# Shaping a minibinder for a 2OG-Fe(II) oxygenase

The target is a 2OG-Fe(II) oxygenase from Alphaproteobacteria.

Target sequence: MEAFDGWKVSVSAGGELFELPLNGRVAAELGKQSWIDQARVDGADARMQYIFDTRRLDLEPEDAPRDAVSETLAFLNGPAFIGFLRAVTGDDRIDFADAQATRYRPGHVLTAHDDTAPGKNRLYAYVLNLTREWRADWGGVLAFEGENGHVEEGFAPAFNALNLFAVPMRHAVTQVASFAPRDRLSITGWLRSNQPVGPQG

Starting minibinder: MSEDYDLIAPVFIFRIDRRRDDDIVNLTLRFGGRRLPLRVNRRTNEVEYDPELLPPGSEVRAYQAGDILFLAIVRYRRR

Structure prediction before any mutation:
């Protein structure tokens, strides 16, 4: 995952979504600390929802070279994983998983939201953690809010561990601290149905 | 079914050596600064562990598919 050079910066700010190649002049400008600081200010004003790097696994060409990350999409849609998901949730509507690799660099964040997306048939969200050795005070915590706005549960990344939760459920990834010594790495996505799903819950 | 669970986290995924014929697998899960030793019966998916090493209202469930073992920490909705 670290060796992949085709990362894109994904930013949602001012109600707009940007996905830019990291290896260009535009990506260099977006990587500058001042741009990250401005995205943080926009987020505090509820204009920014997230900034992190992505590699969309479900959009890669079928003939792309295989690596451990690209093989993960096949596993996520394989009978072992889908069977497990149906068993543990009790939900036979789960048909497939989409996937993206994500990298949160210091300053990156996903602000509170519930993953609702009309027409996407999202049943559950998952985060497969690929970050080695992480402390909660470095940020990057998957945090779940209760009705009173308190954090009820928080999960620092644990290597090769998956977090699974129903859609909708309000959550965030807390900002990775400026002093964090490494990036937060994961594979994320949604478990979806081929059939339209009604209101959740 | 699992209607009492809001959150299934973390889930650990292991590939088991298929050449071994042992029914019992001993593992230690590490998450959130915790160490949780456990034993899994591969034939029945029953798990043994010290429940005081988990947050209240949680349990470990196992699922095996071929050479893949899933260990899920399921958390009951608090009322």
């Amino acid at each position: 995952m670290e060796a992949f050079d085709g990362w894109k910066v994904s930013v949602s700010a001012g109600g707009e979504l940007f996905e830019l190649p990291l290896n260009g002049r535009v990506a260099a400008e977006l990587g500058k600390q001042s741009w990250i600081d401005q995205a943080r200010v926009d987020g505090a004003d509820a204009r920014m929802q997230y900034i992190f790097d992505t590699r969309r696994l479900d959009l890669e060409p079928e003939d792309a070279p295989r690596d451990a990350v690209s093989e993960t999409l096949a596993f996520l849609n394989g009978p072992a994983f889908i069977g497990f998901l149906r068993a543990v949730t009790g939900d036979d509507r789960i048909d497939f998983a989409d996937a993206q690799a994500t990298r949160y660099r210091p300053g990156h964040v996903l602000t509170a939201h519930d993953d609702t997306a009309p027409g996407k048939n999202r049943l559950y969200a998952y985060v497969l953690n690929l970050t080695r050795e992480w402390r909660a005070d470095w940020g990057g915590v998957l945090a779940f809010e209760g009705e009173n706005g308190h954090v009820e549960e928080g999960f620092a990344p644990a290597f090769n561990a998956l977090n699974l939760f129903a859609v909708p459920m309000r959550h965030a990834v807390t900002q990775v601290a400026s002093f964090a010594p490494r990036d937060r790495l994961s594979i994320t996505g949604w478990l979806r149905s081929n059939q339209p799903v009604g209101p959740q819950g | 079914m699992s209607e009492d669970y809001d959150l299934i986290a973390p889930v650990f995924i292991f590939r088991i050596d298929r050449r071994r014929d042992d029914d019992i697998v001993n593992l230690t899960l590490r998450f959130g600064g915790r160490r949780l030793p456990l034993r899994v019966n591969r034939r029945t998916n029953e798990v043994e562990y010290d429940p005081e090493l988990l947050p209240p209202g949680s349990e470990v469930r196992a699922y095996q598919a071929g050479d893949i073992l899933f260990l899920a920490i399921v958390r009951y909705r608090r009322r």

Every structure and binding effect here comes from computed models of the complex, and none has been measured.

## The binder's first strand and nearby loops

Does a mutant carrying Ser2His, Val11Thr and Phe12Trp outperform the starting design? No, it is predicted to underperform badly, so the starting design remains the template, the best design so far and the base for each new mutant.

In the template, Val11 rests against the target's Phe84 and Leu162 and shares a backbone hydrogen bond with Leu162. Phe12 lies against target Ala161, while Ser2, in a loop, has no steady partner. The mutant cannot be placed reliably on the target. Threonine may put a hydroxyl somewhere too greasy, or tryptophan may be too bulky, but the effects cannot be separated.

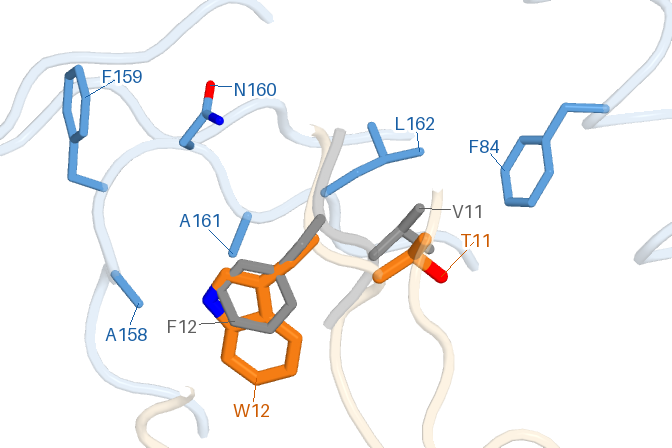
Val11Thr and Phe12Trp, with old side chains in gray, new ones in orange and target residues, including Phe84, Ala161 and Leu162, in blue. Each close-up shows one of several predicted models, with close polar atoms joined by dashes; a bond that most other predictions lack is treated as absent in the text.

Is Ile13Met affinity-enhancing, affinity-reducing or affinity-neutral? Affinity-reducing, according to the prediction. Ile13, on the first strand, only grazes the target's Phe75 and Asn160, and methionine is just as loosely engaged with Leu128, Asn160 and Leu162. Meanwhile, the binder's Phe70 loses target Ala80. The more flexible side chain seems to find no snug fit in this setting.

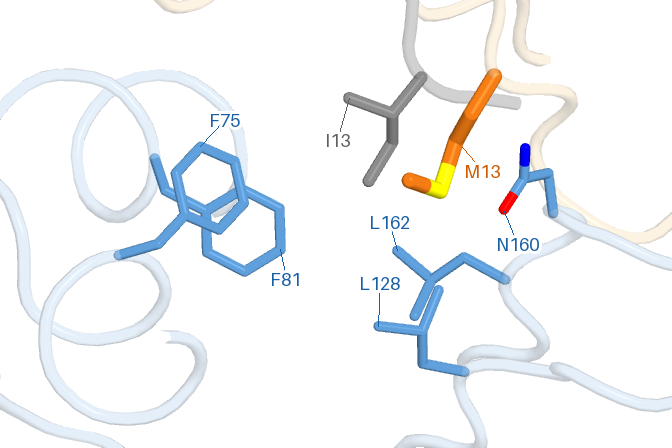
Ile13Met beside target Phe75, Leu128, Asn160 and Leu162.

In what direction, if any, do Ser2Asn, Ile13Pro and Leu29Ile move binding? Downward, in the model. Binder positions 2 and 29, the latter on the second strand, have no steady target contact before or after. Pro13 settles against target Asn160, but the binder's Phe70 and Ala72 lose the target's helical residues Ala80 and Phe84, respectively. Proline lacks a backbone NH and often distorts strands, making it a plausible but unproven cause.

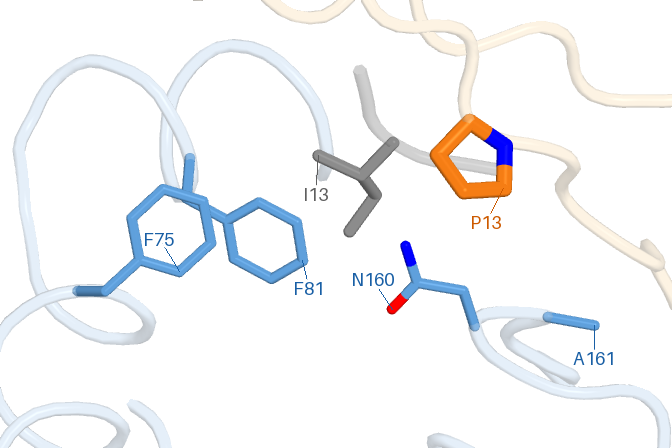
Ile13Pro with target Phe75, Phe81, Asn160 and Ala161.

What verdict describes the binding consequence of Ile16Leu? Decline, and the predicted drop is large. Ile16 sits in a binder loop without a steady hold on the target, yet swapping it for its isomer leaves no dependable model of the complex. The contacts do not explain this.

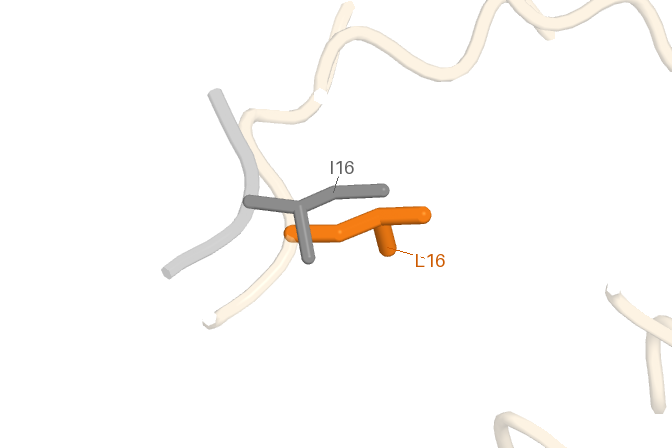
Ile16Leu, with no target residue near enough to draw.

How do Phe12Tyr, Ile13Met and Arg35Glu affect the binder's recognition of its target? Predicted recognition improves, and this mutant becomes the template.

Tyr12 keeps the contact with target Ala161. Met13 now nestles against the target's Leu128 and Asn160 and forms a backbone hydrogen bond with Asn160. Position 35, on the third strand, has no steady partner with either charge. The binder shifts: its Met1 reaches target Thr89, Tyr124 and Leu164, while its Tyr63 loses Gly83 and its Phe70 loses Phe75 and Ala80. Extended backbone pairing may help, but Ile13Met alone is unfavorable, so the gain appears to depend on one or both of its companions.

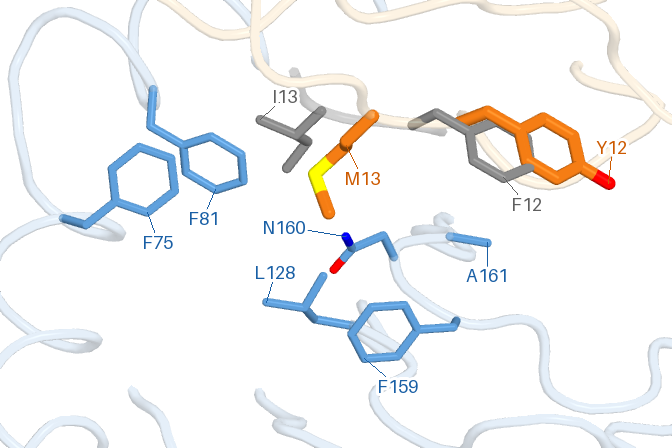
Ile13Met and Phe12Tyr near target Leu128, Phe159, Asn160 and Ala161.

## The helix-facing surface and an outlying loop

Does combining Met13Ile, Tyr63Met and Phe70Leu outperform the new template? No, the mutant is expected to do far worse. In the template, Tyr63 on the fifth strand covers the target's Phe84, Ala87 and Val88, and Phe70 on the sixth meets Phe81 and Phe84. With both rings replaced, along with the methionine that touches target Leu128 and Asn160, no convincing bound arrangement emerges. Losing broad aromatic surfaces against a hydrophobic helix is a likely contributor, though no substitution is isolated here.

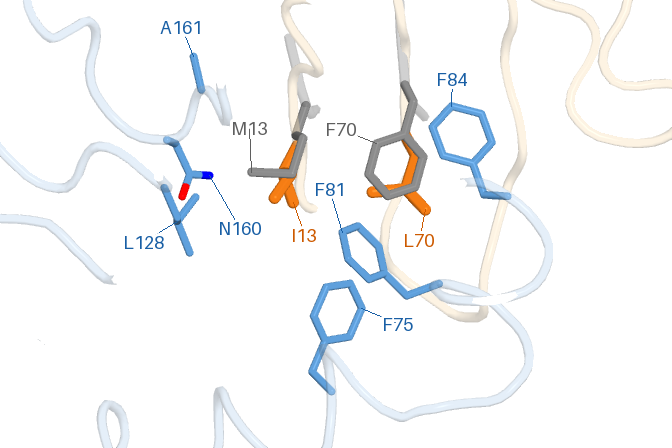
Met13Ile and Phe70Leu with target Phe81, Phe84, Leu128 and Asn160.

Should Asp21Arg count as enhancing, reducing or neutral for affinity? Strongly reducing, by the computed result. Neither side chain at this loop position holds on to the target, but the pose moves. The binder's Asp6 gains a backbone hydrogen bond with target Ala166 and contact with Met169, and its Leu7 meets Phe144. In exchange, its Met1 leaves target Tyr124 and Leu164, and its Tyr5 loses a hydrogen bond to Val88. Why the charge reversal causes this is unclear.

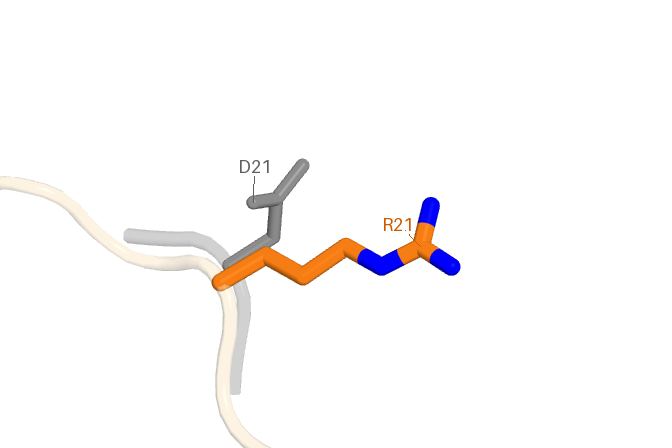
Asp21Arg, with the old binder laid onto the new pose and no target residue close enough to show.

Which way, if at all, does Tyr63His move binding? Sharply downward, in the prediction. Tyrosine lies across the target's Phe84, Ala87 and Val88, whereas the histidine mutant has no trustworthy placement. This substitution stands alone, so it points directly at position 63: a smaller, more polar ring probably covers this hydrophobic patch poorly.

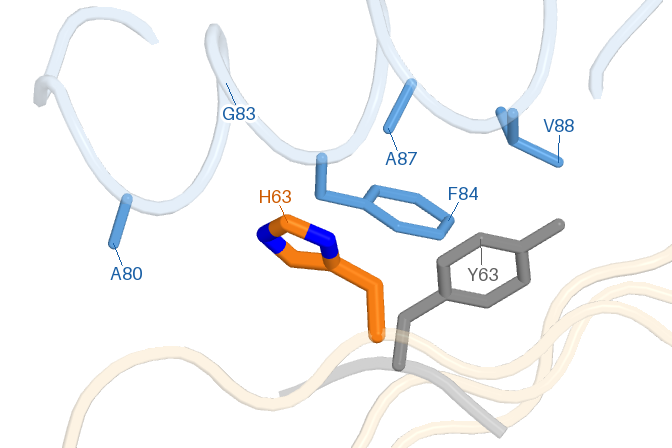
Tyr63His beside target Gly83, Phe84, Ala87 and Val88.

## Along the strand-pairing edge

What do Pro10Tyr, Val11Trp and Phe70Leu mean for binding? Decline, and a steep one in the model. The template's Pro10 touches target Phe155, Ala161 and Asn163, of which tyrosine keeps only Ala161. Trp11 reaches the target's Phe75, Phe81, Leu128, Ala161 and Leu162 and hydrogen-bonds with Asn160, but gives up valine's Phe84 contact and backbone bond to Leu162. Leu70 meets target Ala80 and Phe84 in place of Phe81 and Phe84. The binder sits differently altogether, suggesting that the added bulk finds new contacts at the expense of the original strand pairing.

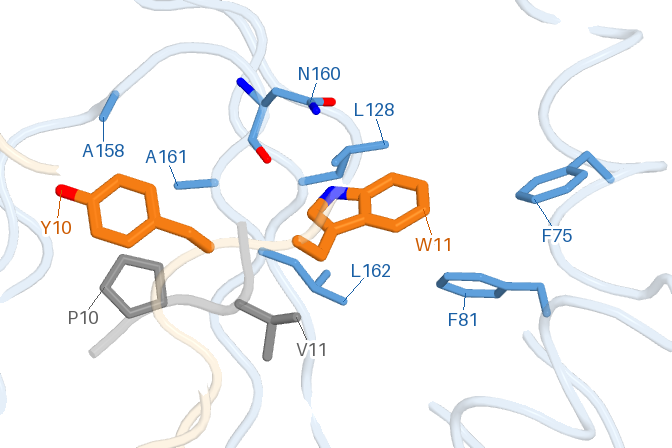
Val11Trp and Pro10Tyr among target Phe75, Phe81, Leu128, Asn160, Ala161 and Leu162.

What does Tyr5Trp do to recognition of the target? Modelled recognition suffers. Tyr5 hydrogen-bonds to the backbone of target Val88, while tryptophan merely brushes Ala87, Val88 and Thr89. The binder's Pro10 also loses target Ala161. The larger ring apparently cannot reproduce the bond that tyrosine offers.

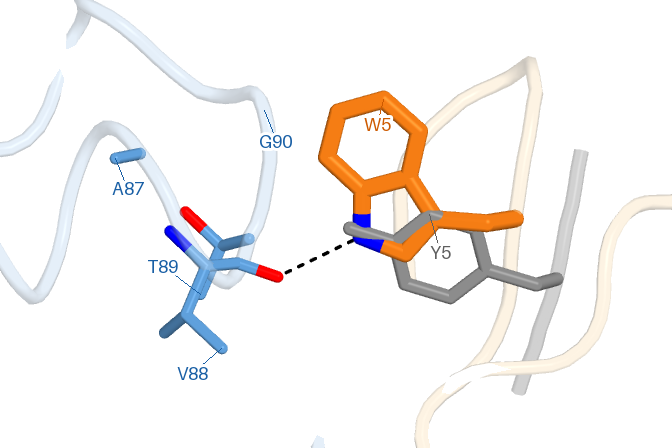
Tyr5Trp near target Ala87, Val88, Thr89 and Gly90.

Does Ala9Leu outperform the template? No, its predicted binding falls far short. Ala9 only skims target Phe155, which might look like room to grow, but with leucine the binder finds no well-defined position. A larger side chain may crowd the point where the binder and target strands approach each other.

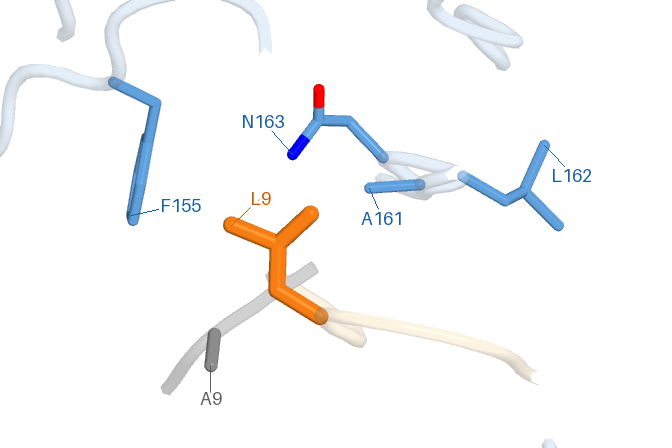
Ala9Leu with target Phe155, Ala161, Leu162 and Asn163.

Is Pro10Thr affinity-enhancing, affinity-reducing or affinity-neutral? Affinity-enhancing, by a wide predicted margin, and this mutant becomes the template.

Threonine itself makes only light contact with the target's Phe155, Ala161, Leu162 and Asn163, looser than proline's packing. The gains come nearby as the pose shifts. The binder's Asp6 meets target Ala166, and its Leu7 touches Thr89 and forms a backbone hydrogen bond with Ala166, while its Met1 releases Thr89, Tyr124 and Leu164. Threonine suits an extended strand much better than proline does, so it probably lets this edge align more fully with the target.

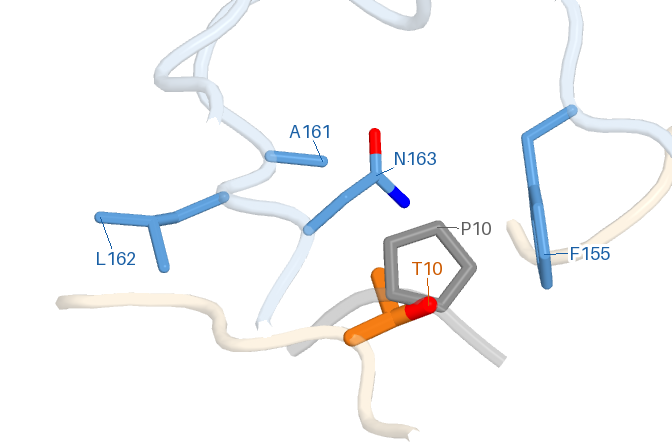
Pro10Thr beside target Phe155, Ala161, Leu162 and Asn163.

## Across the binder's other strands

In what direction, if any, does Gln64Phe move binding? In neither, as predicted binding stays about level. Neither side chain at this fifth-strand position engages the target steadily. The binder's Phe31 and Ile68 lose target Phe155 and Phe75, respectively, at little apparent cost. The template keeps Gln64.

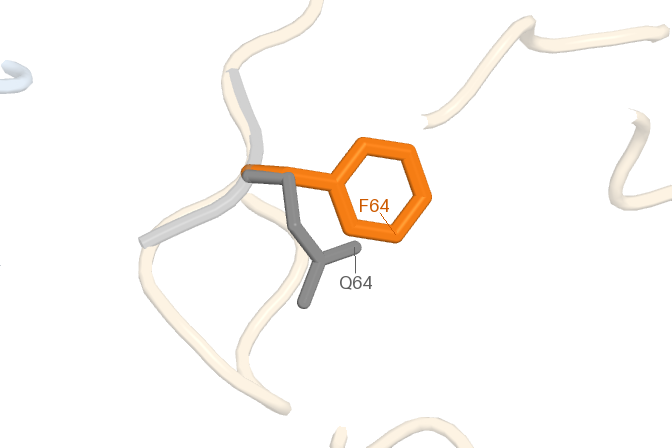
Gln64Phe, with no target residue within drawing range.

Which verdict sums up the binding consequence of Phe31His? None, as far as the model can tell. Phe31, on the second strand, leans on target Phe155, and histidine lets that contact go. It therefore looks dispensable, although the template retains Phe31.

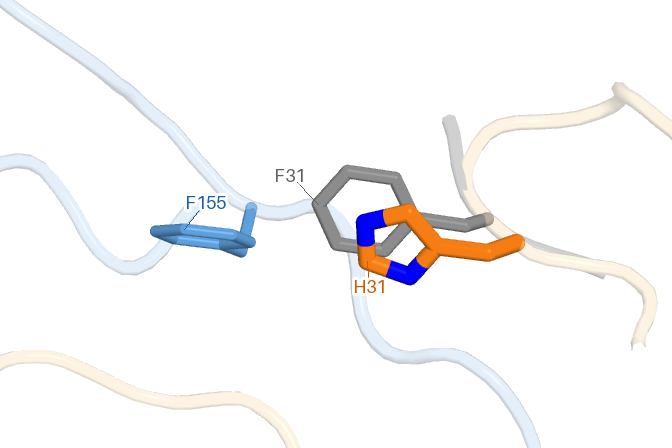
Phe31His next to target Phe155.

How well does the binder recognize its target with Ala9Gly, Tyr63Phe and Ala65Leu? Recognition is predicted to suffer greatly. Gly9 preserves the backbone bond to target Leu164, and Leu65 still touches Ala80, but Phe63 keeps only Phe84, losing Gly83 and Ala87.

Elsewhere, the binder's Ile8 gains target Met169, and its Thr10 gains Ala161 and a hydrogen bond to Asn163. Its Met13 and Phe31 lose target Phe75 and Phe155, and its Arg61 loses a hydrogen bond to Val88. A floppier strand, poorer helix coverage or crowding at position 65 could each contribute.

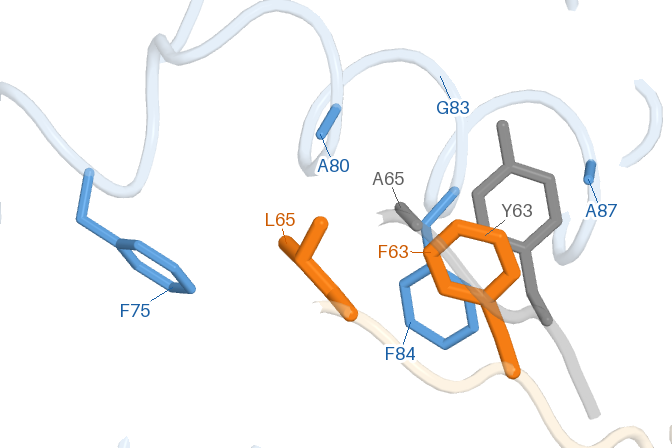
Tyr63Phe and Ala65Leu with target Ala80, Gly83, Phe84 and Ala87.

## The interface as a whole

The best design is the Pro10Thr mutant, which also carries Phe12Tyr, Ile13Met and Arg35Glu. It is predicted to bind far better than the starting design, with a confidently modelled interface.

Final sequence: MSEDYDLIATVYMFRIDRRRDDDIVNLTLRFGGRELPLRVNRRTNEVEYDPELLPPGSEVRAYQAGDILFLAIVRYRRR

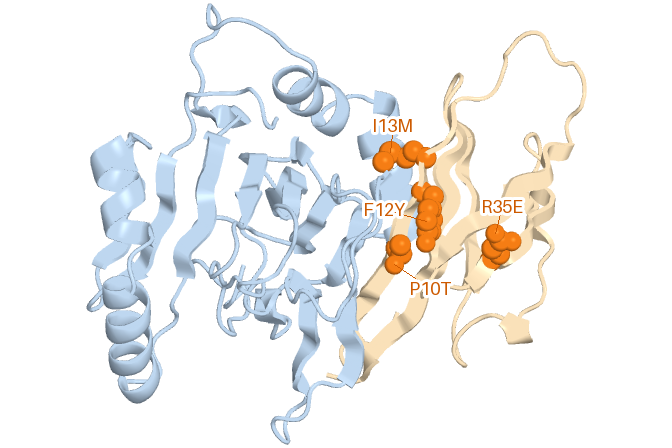
The whole final complex, with the target in pale blue, the binder in pale orange and side chains that differ from the start as orange spheres.

The predictions favor a binder that pairs a strand with the target, using backbone hydrogen bonds from its Leu7, Ala9 and Val11 to target Ala166, Leu164 and Leu162. That edge does best with a small alanine at 9, a strand-friendly threonine at 10 and a compact hydrophobic valine at 11. Ile8 supplies a nonpolar surface for the target's Phe144, Phe155 and Phe165. Tyr12 and Met13 meet target Ala161 and Phe75, though their benefit is seen only together with Glu35.

Against the target's helices, the models favor aromatic cover: Tyr63 over Gly83, Phe84 and Ala87, and Phe70 among Phe75, Ala80, Phe81 and Phe84, flanked by the binder's small Ala65 and Ala72. The evidence is firmer for Tyr63, since Phe70 is never changed alone. The binder's Arg75 and Arg77 add salt bridges to target Glu153 and Glu152, although no mutant tests them.

The predictions argue against proline within the pairing strand, bulk at 9 and probably 11, and histidine at 63. They also favor keeping the binder's Ile16 and Asp21, where substitutions are costly even without a steady target contact.